Designing a minibinder against a PilZ domain-containing protein

This site on a PilZ domain-containing protein from Spirochaetota poses a problem of mixed chemistry. Its strands display leucine, valine and tyrosine beside a positively charged arginine, while a neighboring loop presents histidine, glutamate and exposed backbone. A binder has to cover the oily surfaces without leaving polar groups cut off from both water and a partner.

Target sequence: MNTQDLRKEYRIPANELPPEYTRFTILLGHEHEAEVQTADLSLGGFGFITDRTLDDFIQGSRLVLYPLGRDQPLYGIVVHAATTDKGTRVGVQLQELGGYQEYRTAIQKILQHIDRTNQS

Starting binder, 82 residues: SLRGQFAELKRRAAYYDDSILDHLIVDIEKLFDQLDEYRGEGDVENAQDTSDLLAGMIQFMRDHLEDVEAAAAAAGFHPPNN

Folding the sequences together gives this model.
């Protein structure tokens, strides 16, 4: 993966994340909160798996995510959703709003750690 | 003004039961409080950053509210006095 891909598209799978990023709460429009499982994340995006149906994740709809806790909400837009054998997989484009800078810092630290581990 | 824009959006949002709008209102109010603190401390750089963040948050709220309003109108709901 080239450097340009790391800025936008490299996705850290859930098994490489600190435990605090593996499960989190989301907030849907007319719905109350739901708990979801992280599938992967990147600087620009957040992927999760949920027991909720595709109908709750219409492309272009907005949601709030709390992977850093309630004090640091992230704001996102659904860009795709699909049924899988593990549940509904949802991809979210993160907005540069709310706690995004704290999120970006956290992801950059994880990426730097992965980089150091992979160097010989 | 940003406060005036926000006050208008809150008035319009009151007709809808939408948890994202409710959450945005709380967060935007916290940011205005933080802006007041930075301005009181003379922290010009953080005040400007907070003001820029507020503008983005208010635009996100406006865009979401417009979608909520459009969906409600398509379902036949029209607020009595806007």
């Amino acid at each position: 993966m080239n450097t340009q891909d790391l800025r936008k598209e490299y996705r850290i799978p859930a098994n490489e994340l600190p435990p605090e990023y593996t499960r989190f709460t989301i907030l849907l429009g007319h719905e109350h909160e739901a708990e979801v499982q992280t599938a992967d994340l990147s600087l620009g995006g957040f992927g999760f798996i949920t027991d909720r149906t595709l109908d709750d994740f219409i492309q272009g709809s907005r949601l709030v995510l709390y992977p850093l806790g309630r004090d640091q909400p992230l704001y996102g837009i659904v860009v795709h959703a699909a049924t899988t054998d593990k549940g509904t997989r949802v991809g979210v484009q993160l907005q540069e709003l709310g706690g995004y800078q704290e999120y970006r810092t956290a992801i950059q630290k994880i990426l730097q750690h992965i980089d150091r581990t992979n160097q010989s | 003004s940003l406060r005036g824009q926000f006050a208008e959006l809150k008035r319009r949002a009151a007709y809808y039961d939408d948890s994202i709008l409710d959450h945005l209102i709380v967060d935007i109010e916290k940011l205005f409080d933080q802006l007041d603190e930075y301005r009181g401390e003379g922290d010009v750089e953080n005040a400007q950053d907070t003001s820029d963040l507020l503008a983005g948050m208010i635009q996100f709220m406006r865009d979401h509210l417009e979608d909520v309003e459009a969906a409600a109108a398509a379902a036949g709901f029209h607020p009595p006095n806007n």

All structures and binding outcomes here are computed predictions, not measurements.

The starting binder engages through two helices. On helix 2, Ser19, Ile20 and His23 meet the target around Leu27, Leu28, Val64 and Tyr66, while Leu24 and Asp27 reach target Tyr75. On helix 3, Leu53, Met57 and Phe60 cover target Leu97 and its surroundings, and His64 and Asp67 meet target Arg62. Every swap is in the binder, and each variant is built from and compared with the best design so far.

Problem: Is the Asp18→Ser/Asp67→Glu variant a stronger binder?

Solution: No, it is predicted to be far weaker. Binder Asp18, in a loop, only grazes target Gly29 and His30, while Asp67 on helix 3 forms a salt bridge with target Arg62. Glutamate keeps that charge but adds length, which may misalign the pair. The variant cannot be placed reliably on the target, however, so either swap could be responsible. The starting design stays.

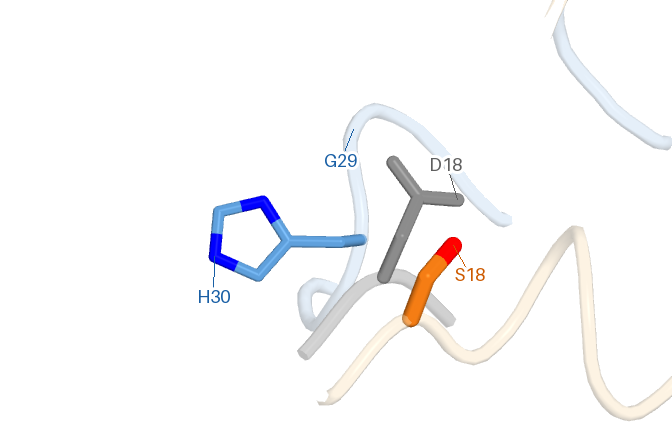
Asp18→Ser near target Gly29 and His30, with the old side chain gray, the new one orange and target residues blue. In every panel, a dashed line is a polar contact in that particular model; the discussion ignores those that don't recur across predictions.

Problem: Should I prioritize His23→Asn/His64→Glu when choosing which binders to make?

Solution: Yes, prioritize it; predicted binding rises. On helix 2, binder Asn23 keeps histidine's contact with target Leu27 and its hydrogen bond to Tyr66, and now also touches Val64 and hydrogen bonds to Tyr75. On helix 3, binder Glu64 still lies against target Arg62 and adds a salt bridge. Both new side chains find suitable polar partners, so neither can claim the gain alone. Both are carried forward.

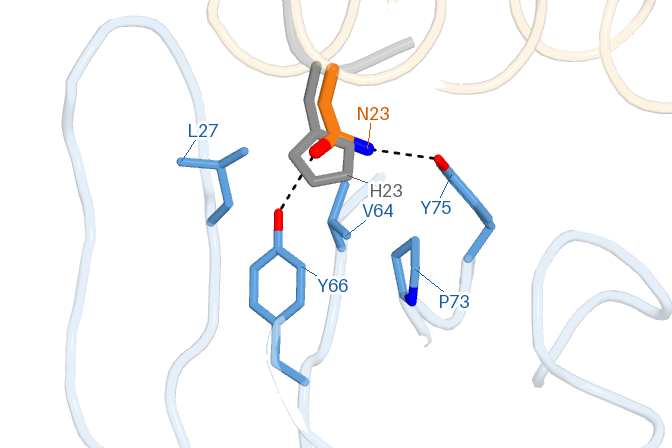
His23→Asn among target Leu27, Val64, Tyr66 and Tyr75.

Problem: What is your verdict on Phe60→Asn/Glu64→Asp: a help, a hindrance, or neither?

Solution: A large hindrance in the prediction, and it is set aside. Binder Phe60 on helix 3 spreads its ring across target Arg62, Tyr75, Gln95 and Leu97. A small polar asparagine probably cannot cover that patch, and aspartate may fall short of the arginine that binder Glu64 reaches. No dependable bound structure emerges to separate these explanations.

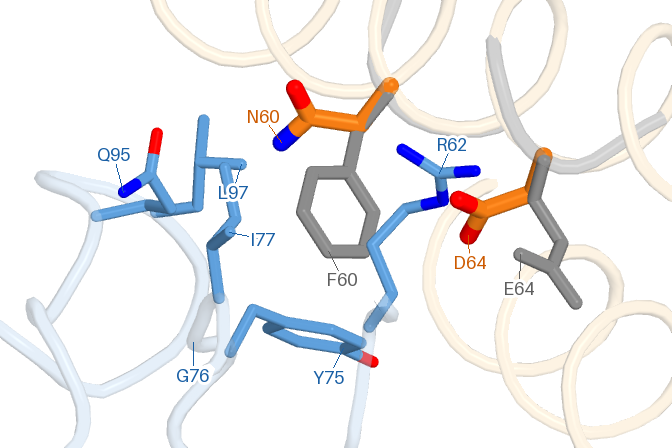
Phe60→Asn/Glu64→Asp laid onto the earlier pose, with target Arg62, Tyr75, Gln95 and Leu97.

Problem: Is the Asp17→Thr/Ser19→Ala variant a stronger binder?

Solution: No, it is expected to bind about as well. In the binder's loop, Asp17 only brushes target His30, whereas Thr17 rests against target Glu31. On helix 2, binder Ala19 keeps serine's contact with target Leu27 and also meets Glu31. The added contacts bring no evident net benefit, and neither swap is adopted here.

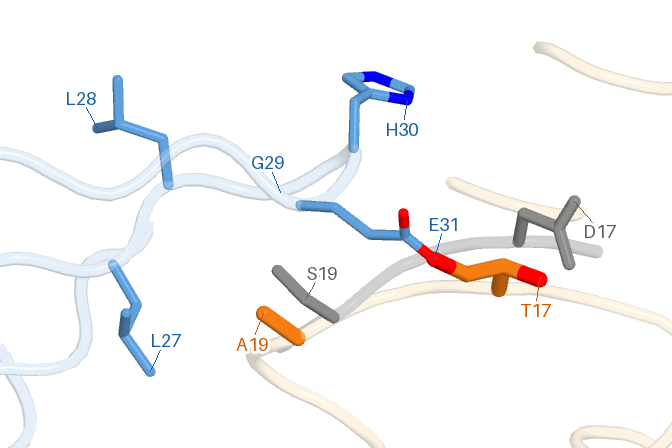
Asp17→Thr/Ser19→Ala beside target Leu27, His30 and Glu31.

Problem: Should I prioritize Ser19→Ala/Phe60→Ile?

Solution: No, deprioritize it; predicted binding falls steeply, leaving no trustworthy complex. Binder Ala19, facing target Leu27, is tolerated in the previous variant, so suspicion falls on position 60. Isoleucine is hydrophobic, but its branched shape probably cannot replace a flat ring against target Arg62, Tyr75 and Leu97. The best design so far stands.

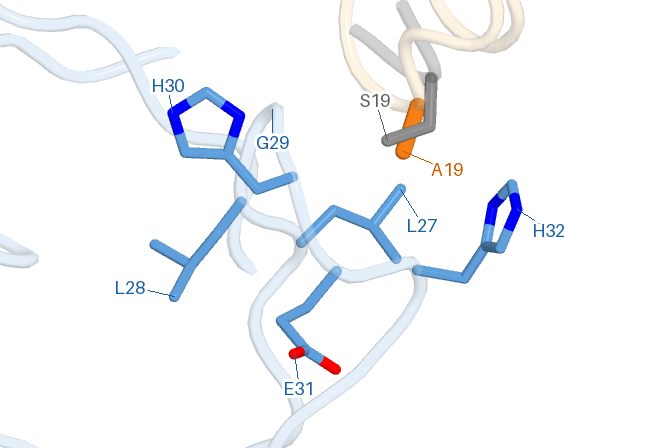
Ser19→Ala beside the target stretch from Leu27 to His32.

Problem: Is Ile20→Leu/Glu64→Lys a help, a hindrance, or neither?

Solution: A severe hindrance as modelled, so both swaps are dropped. Binder Ile20 on helix 2 nestles against target Leu28, Gly29, Arg62 and Val64, and leucine's different branching may disturb that fit. Lysine replaces the binder's Glu64 salt bridge with a positive charge facing target Arg62. Repulsion is a plausible cause, though the variant's placement is too uncertain to show it.

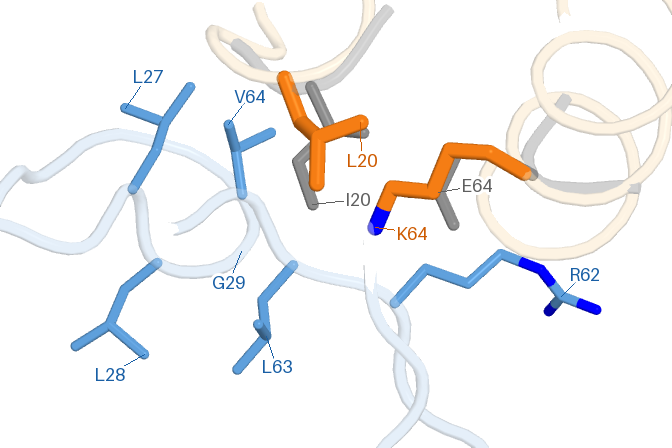
Ile20→Leu/Glu64→Lys with target Leu28, Gly29, Arg62 and Val64.

Problem: Does Ser19→Tyr/Gly56→Met make a stronger binder?

Solution: No, it is computed to be weaker and is not kept. Binder Tyr19 retains target Leu27 and adds Glu31, while Met56 on helix 3 hardly reaches target Leu97, much like glycine. Binder Asn23 loses its contact with target Leu27 but gains a backbone hydrogen bond with Tyr75. Binder Asp17 and Phe60 also pick up target Glu31 and Ile77, respectively. These mostly added contacts do not explain the decline.

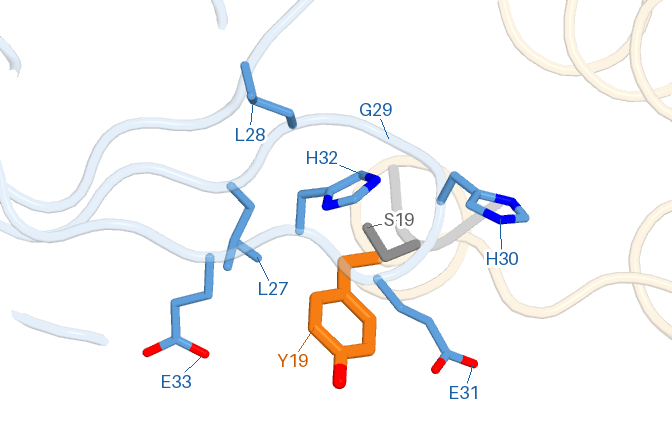
Ser19→Tyr beside the target stretch from Leu27 to Glu33.

Problem: Should Asp27→Pro be a priority?

Solution: No particular reason; predicted binding is about unchanged. Binder Asp27 on helix 2 hydrogen bonds to target Tyr75, whereas proline merely skims Pro73 and Tyr75. Binder Asn23 exchanges its hydrogen bond to that tyrosine for one involving backbone. The aspartate's bond therefore looks dispensable, and even proline, which often strains helices, is tolerated. The swap is not carried forward.

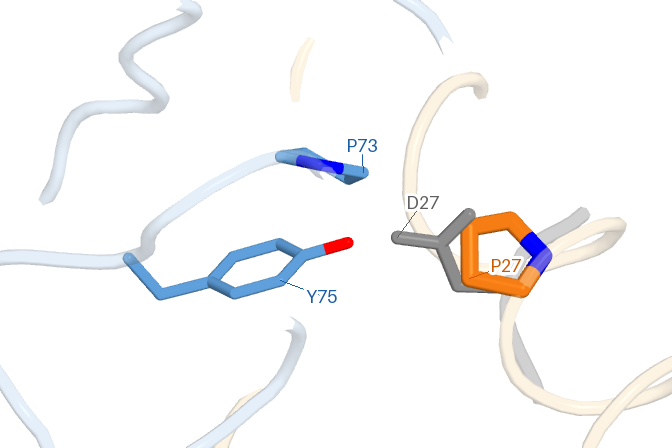
Asp27→Pro near target Pro73 and Tyr75.

Problem: Could you give me your verdict on Asp17→Thr/Ala71→Glu: a help, a hindrance, or neither?

Solution: A help, according to the prediction. Binder Thr17 again settles against target Glu31. On helix 3, where Ala71 has no steady partner, Glu71 reaches target His30 with a hydrogen bond. Binder Asp18 now touches target Gly29, and both it and binder Ser19 hydrogen bond to the backbone of His30. The pair seems to secure this target loop, although neither swap is tested alone. Both join the best design so far.

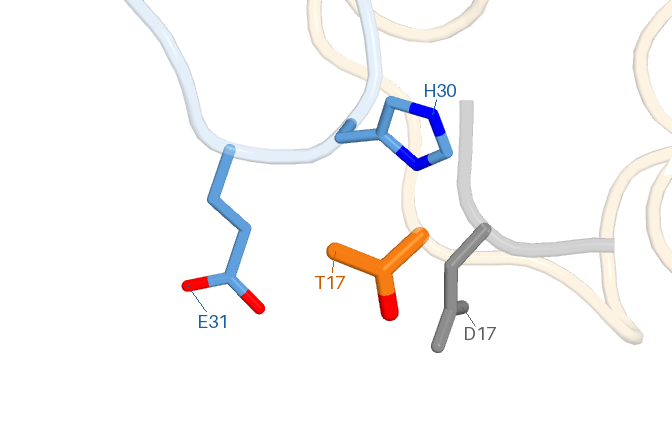
Asp17→Thr near target His30 and Glu31.

Problem: Is the Asn23→Ser/Phe60→Met variant a stronger binder?

Solution: No, it is predicted to be weaker and is left behind. Binder Ser23 engages target Tyr75 through packing and hydrogen bonds but gives up asparagine's links to Tyr66 and Leu27. Binder Ile20 also loses target Leu27. Binder Met60 touches the same residues as phenylalanine, though a flexible chain may cover them less well than a ring. Either swap could account for the loss.

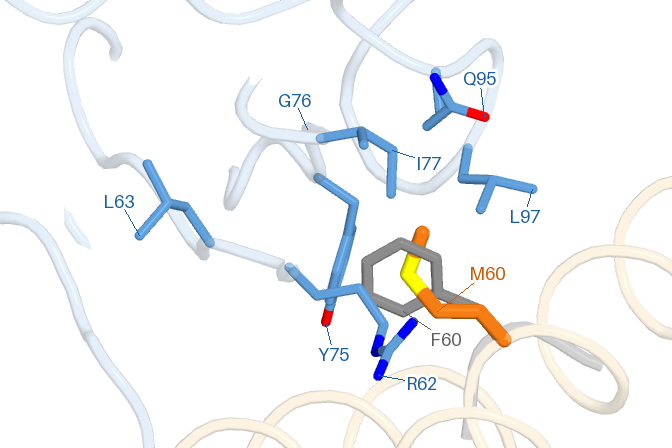
Phe60→Met with target Arg62, Tyr75, Gln95 and Leu97.

Problem: Should I prioritize Thr17→Asp/Asn23→Asp?

Solution: No, deprioritize it; modelled binding falls. Restoring binder Asp17 puts a negative charge close to target Glu31, and the hydrogen bonds from binder Ser19 and Glu71 to target His30 disappear. Binder Asp23 keeps asparagine's contacts with target Leu27, Tyr66 and Tyr75. Repulsion at the loop is a reasonable inference, but partly burying a charge at position 23 could also cost something. Neither swap is kept.

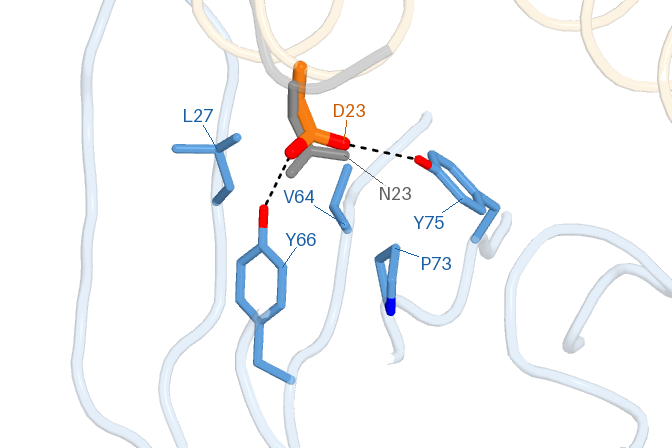
Asn23→Asp among target Leu27, Val64, Tyr66 and Tyr75.

Problem: Does Asn23→Tyr/Asp27→Asn help, hinder, or do neither?

Solution: It greatly hinders predicted binding and is discarded. Binder Tyr23 spreads over target Leu27, Val64, Tyr66, Pro73 and Tyr75 but loses asparagine's hydrogen bonds to the tyrosines. Binder Asn27 likewise gives up aspartate's bond to target Tyr75. Farther away, binder Asp18 lets go of target Gly29 and His30, and binder Ser19 changes backbone partners. The bulky ring may be pushing helix 2 out of position.

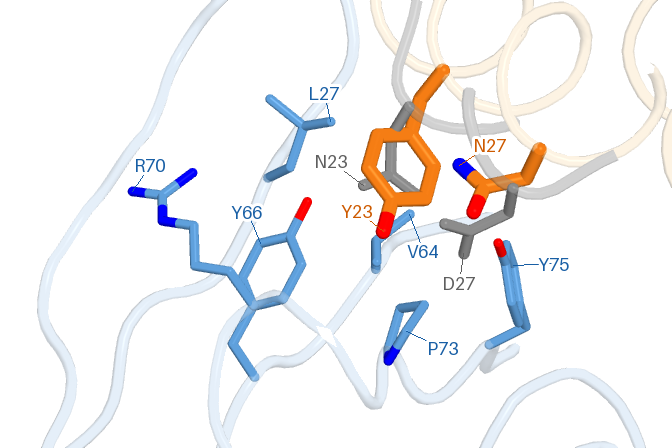
Asn23→Tyr/Asp27→Asn with target Leu27, Val64, Tyr66, Pro73 and Tyr75.

Problem: Is the Phe60→Val variant a stronger binder?

Solution: No, it is predicted to be much weaker, with no convincing bound arrangement. This lone swap isolates the importance of binder Phe60. Valine is oily but short, and probably cannot span target Arg62, Tyr75, Gln95 and Leu97. Its branching near the backbone also suits a helix less well. Phenylalanine stays.

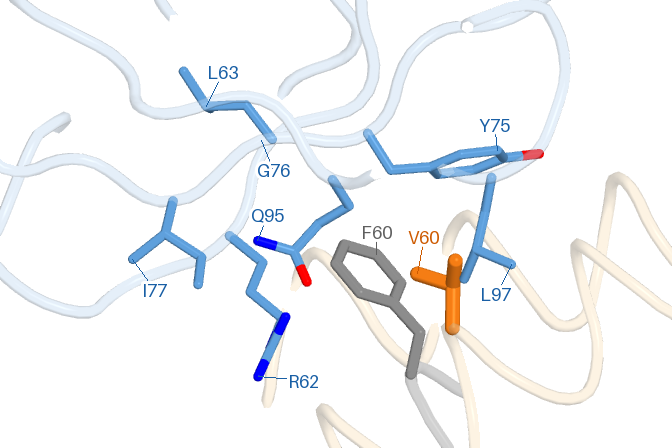
Phe60→Val with target Arg62, Tyr75, Gln95 and Leu97.

Problem: Should I prioritize Asp27→Gln when choosing which binders to make?

Solution: Yes, prioritize it; computed binding rises. Binder Gln27 trades aspartate's hydrogen bond with target Tyr75 for packing against Pro73. Binder Asn23 now also leans on target Tyr75, and binder Asp63 on target Arg62. Glutamine is longer, neutral and comfortable in a helix, which may let it settle on a surface that proline and asparagine only graze. The swap is carried forward.

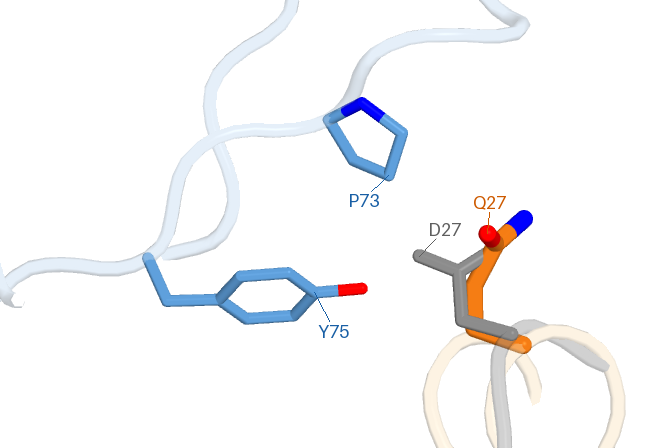
Asp27→Gln near target Pro73 and Tyr75.

Problem: What is your verdict on Phe60→Leu/Glu64→Asp: a help, a hindrance, or neither?

Solution: A major hindrance in the prediction, with no reliable placement on the target. Both helix 3 swaps look conservative, yet leucine lacks the flat face that binder Phe60 offers target Arg62, Tyr75 and Leu97, and aspartate shortens the reach toward Arg62. Shape and length probably matter here, though their effects cannot be separated. Both swaps are dropped.

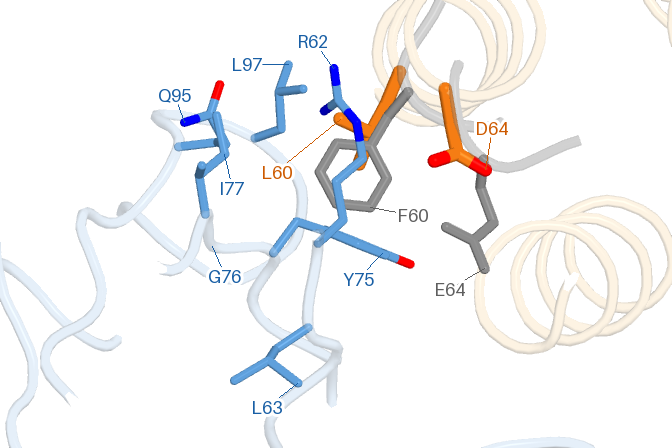
Phe60→Leu/Glu64→Asp laid onto the earlier pose, with target Arg62, Tyr75 and Leu97.

Problem: Is the Ser19→Ile variant a stronger binder?

Solution: No, it is expected to bind about as well. Binder Ile19 loses serine's hydrogen bonds to the backbone of target Gly29 and His32 but adds packing against His30 and Glu31. Contact with target Leu27 survives, as does the main-chain hydrogen bond with His30, which needs no particular side chain. Gains and losses appear to cancel, and serine remains.

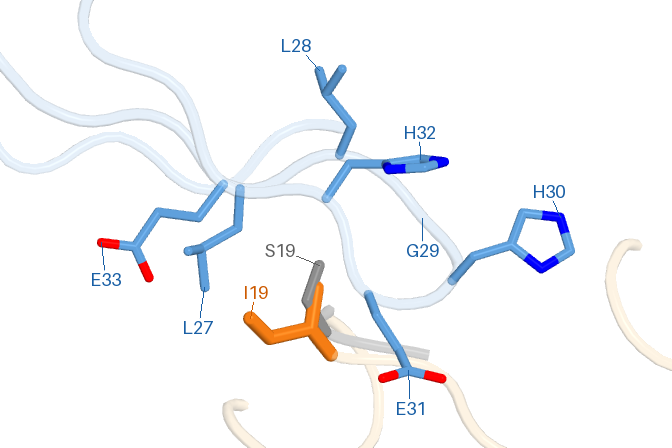
Ser19→Ile beside the target stretch from Leu27 to Glu33.

Problem: Should I prioritize Asp18→Glu/Glu64→Lys?

Solution: No, deprioritize it; predicted binding drops sharply, and no credible complex emerges. Lengthening binder Asp18 may upset its fit against target Gly29 and the His30 backbone. Lysine again replaces the binder's Glu64 salt bridge with a like charge facing target Arg62. Both variants with this lysine fare badly, which suggests repulsion, although each carries another swap. Neither change is kept.

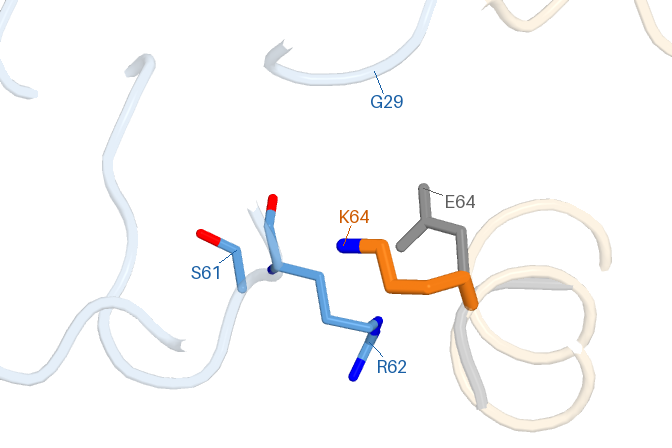
Glu64→Lys laid onto the earlier pose, with target Gly29, Ser61 and Arg62.

The best design overall carries Asp17→Thr/His23→Asn/Asp27→Gln/His64→Glu/Ala71→Glu. It is predicted to bind far better than the starting design, and its interface is modelled with confidence.

Final binder: SLRGQFAELKRRAAYYTDSILDNLIVQIEKLFDQLDEYRGEGDVENAQDTSDLLAGMIQFMRDELEDVEAEAAAAGFHPPNN

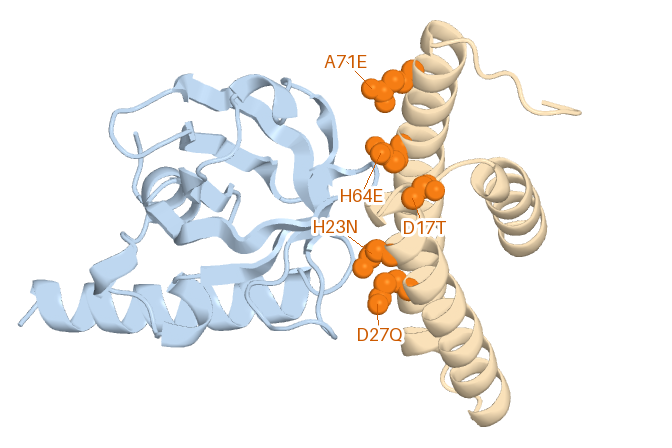
The final complex, with the target pale blue, the binder pale orange and side chains that differ from the start as orange spheres.

What does this target want from a binder? The predictions favor a hydrophobic center built on binder Phe60, whose ring covers target Arg62, Tyr75 and Leu97, flanked by binder Leu24, Leu53 and Met57. Binder Ile20 covers the neighboring surface around target Leu28 and Val64. They also favor acidic partners for target Arg62, supplied by binder Glu64 and Asp67.

On helix 2, the favored design has a compact amide, Asn23, hydrogen bonding to target Tyr66 and Tyr75, and a longer neutral Gln27 reaching target Pro73. Binder Thr17, Asp18, Ser19 and Glu71 hold the target from Gly29 to His32, largely through hydrogen bonds. Binder position 19 appears to accept alanine or isoleucine too.

The predictions argue most clearly against giving up the binder's ring at position 60. With less certainty, because the swaps come in pairs, they disfavor a positive or shortened side chain at 64, a bulky ring at 23, and a negative charge at 17 beside target Glu31. Across these variants, matching shape and charge is a better guide to predicted binding than simply adding contacts.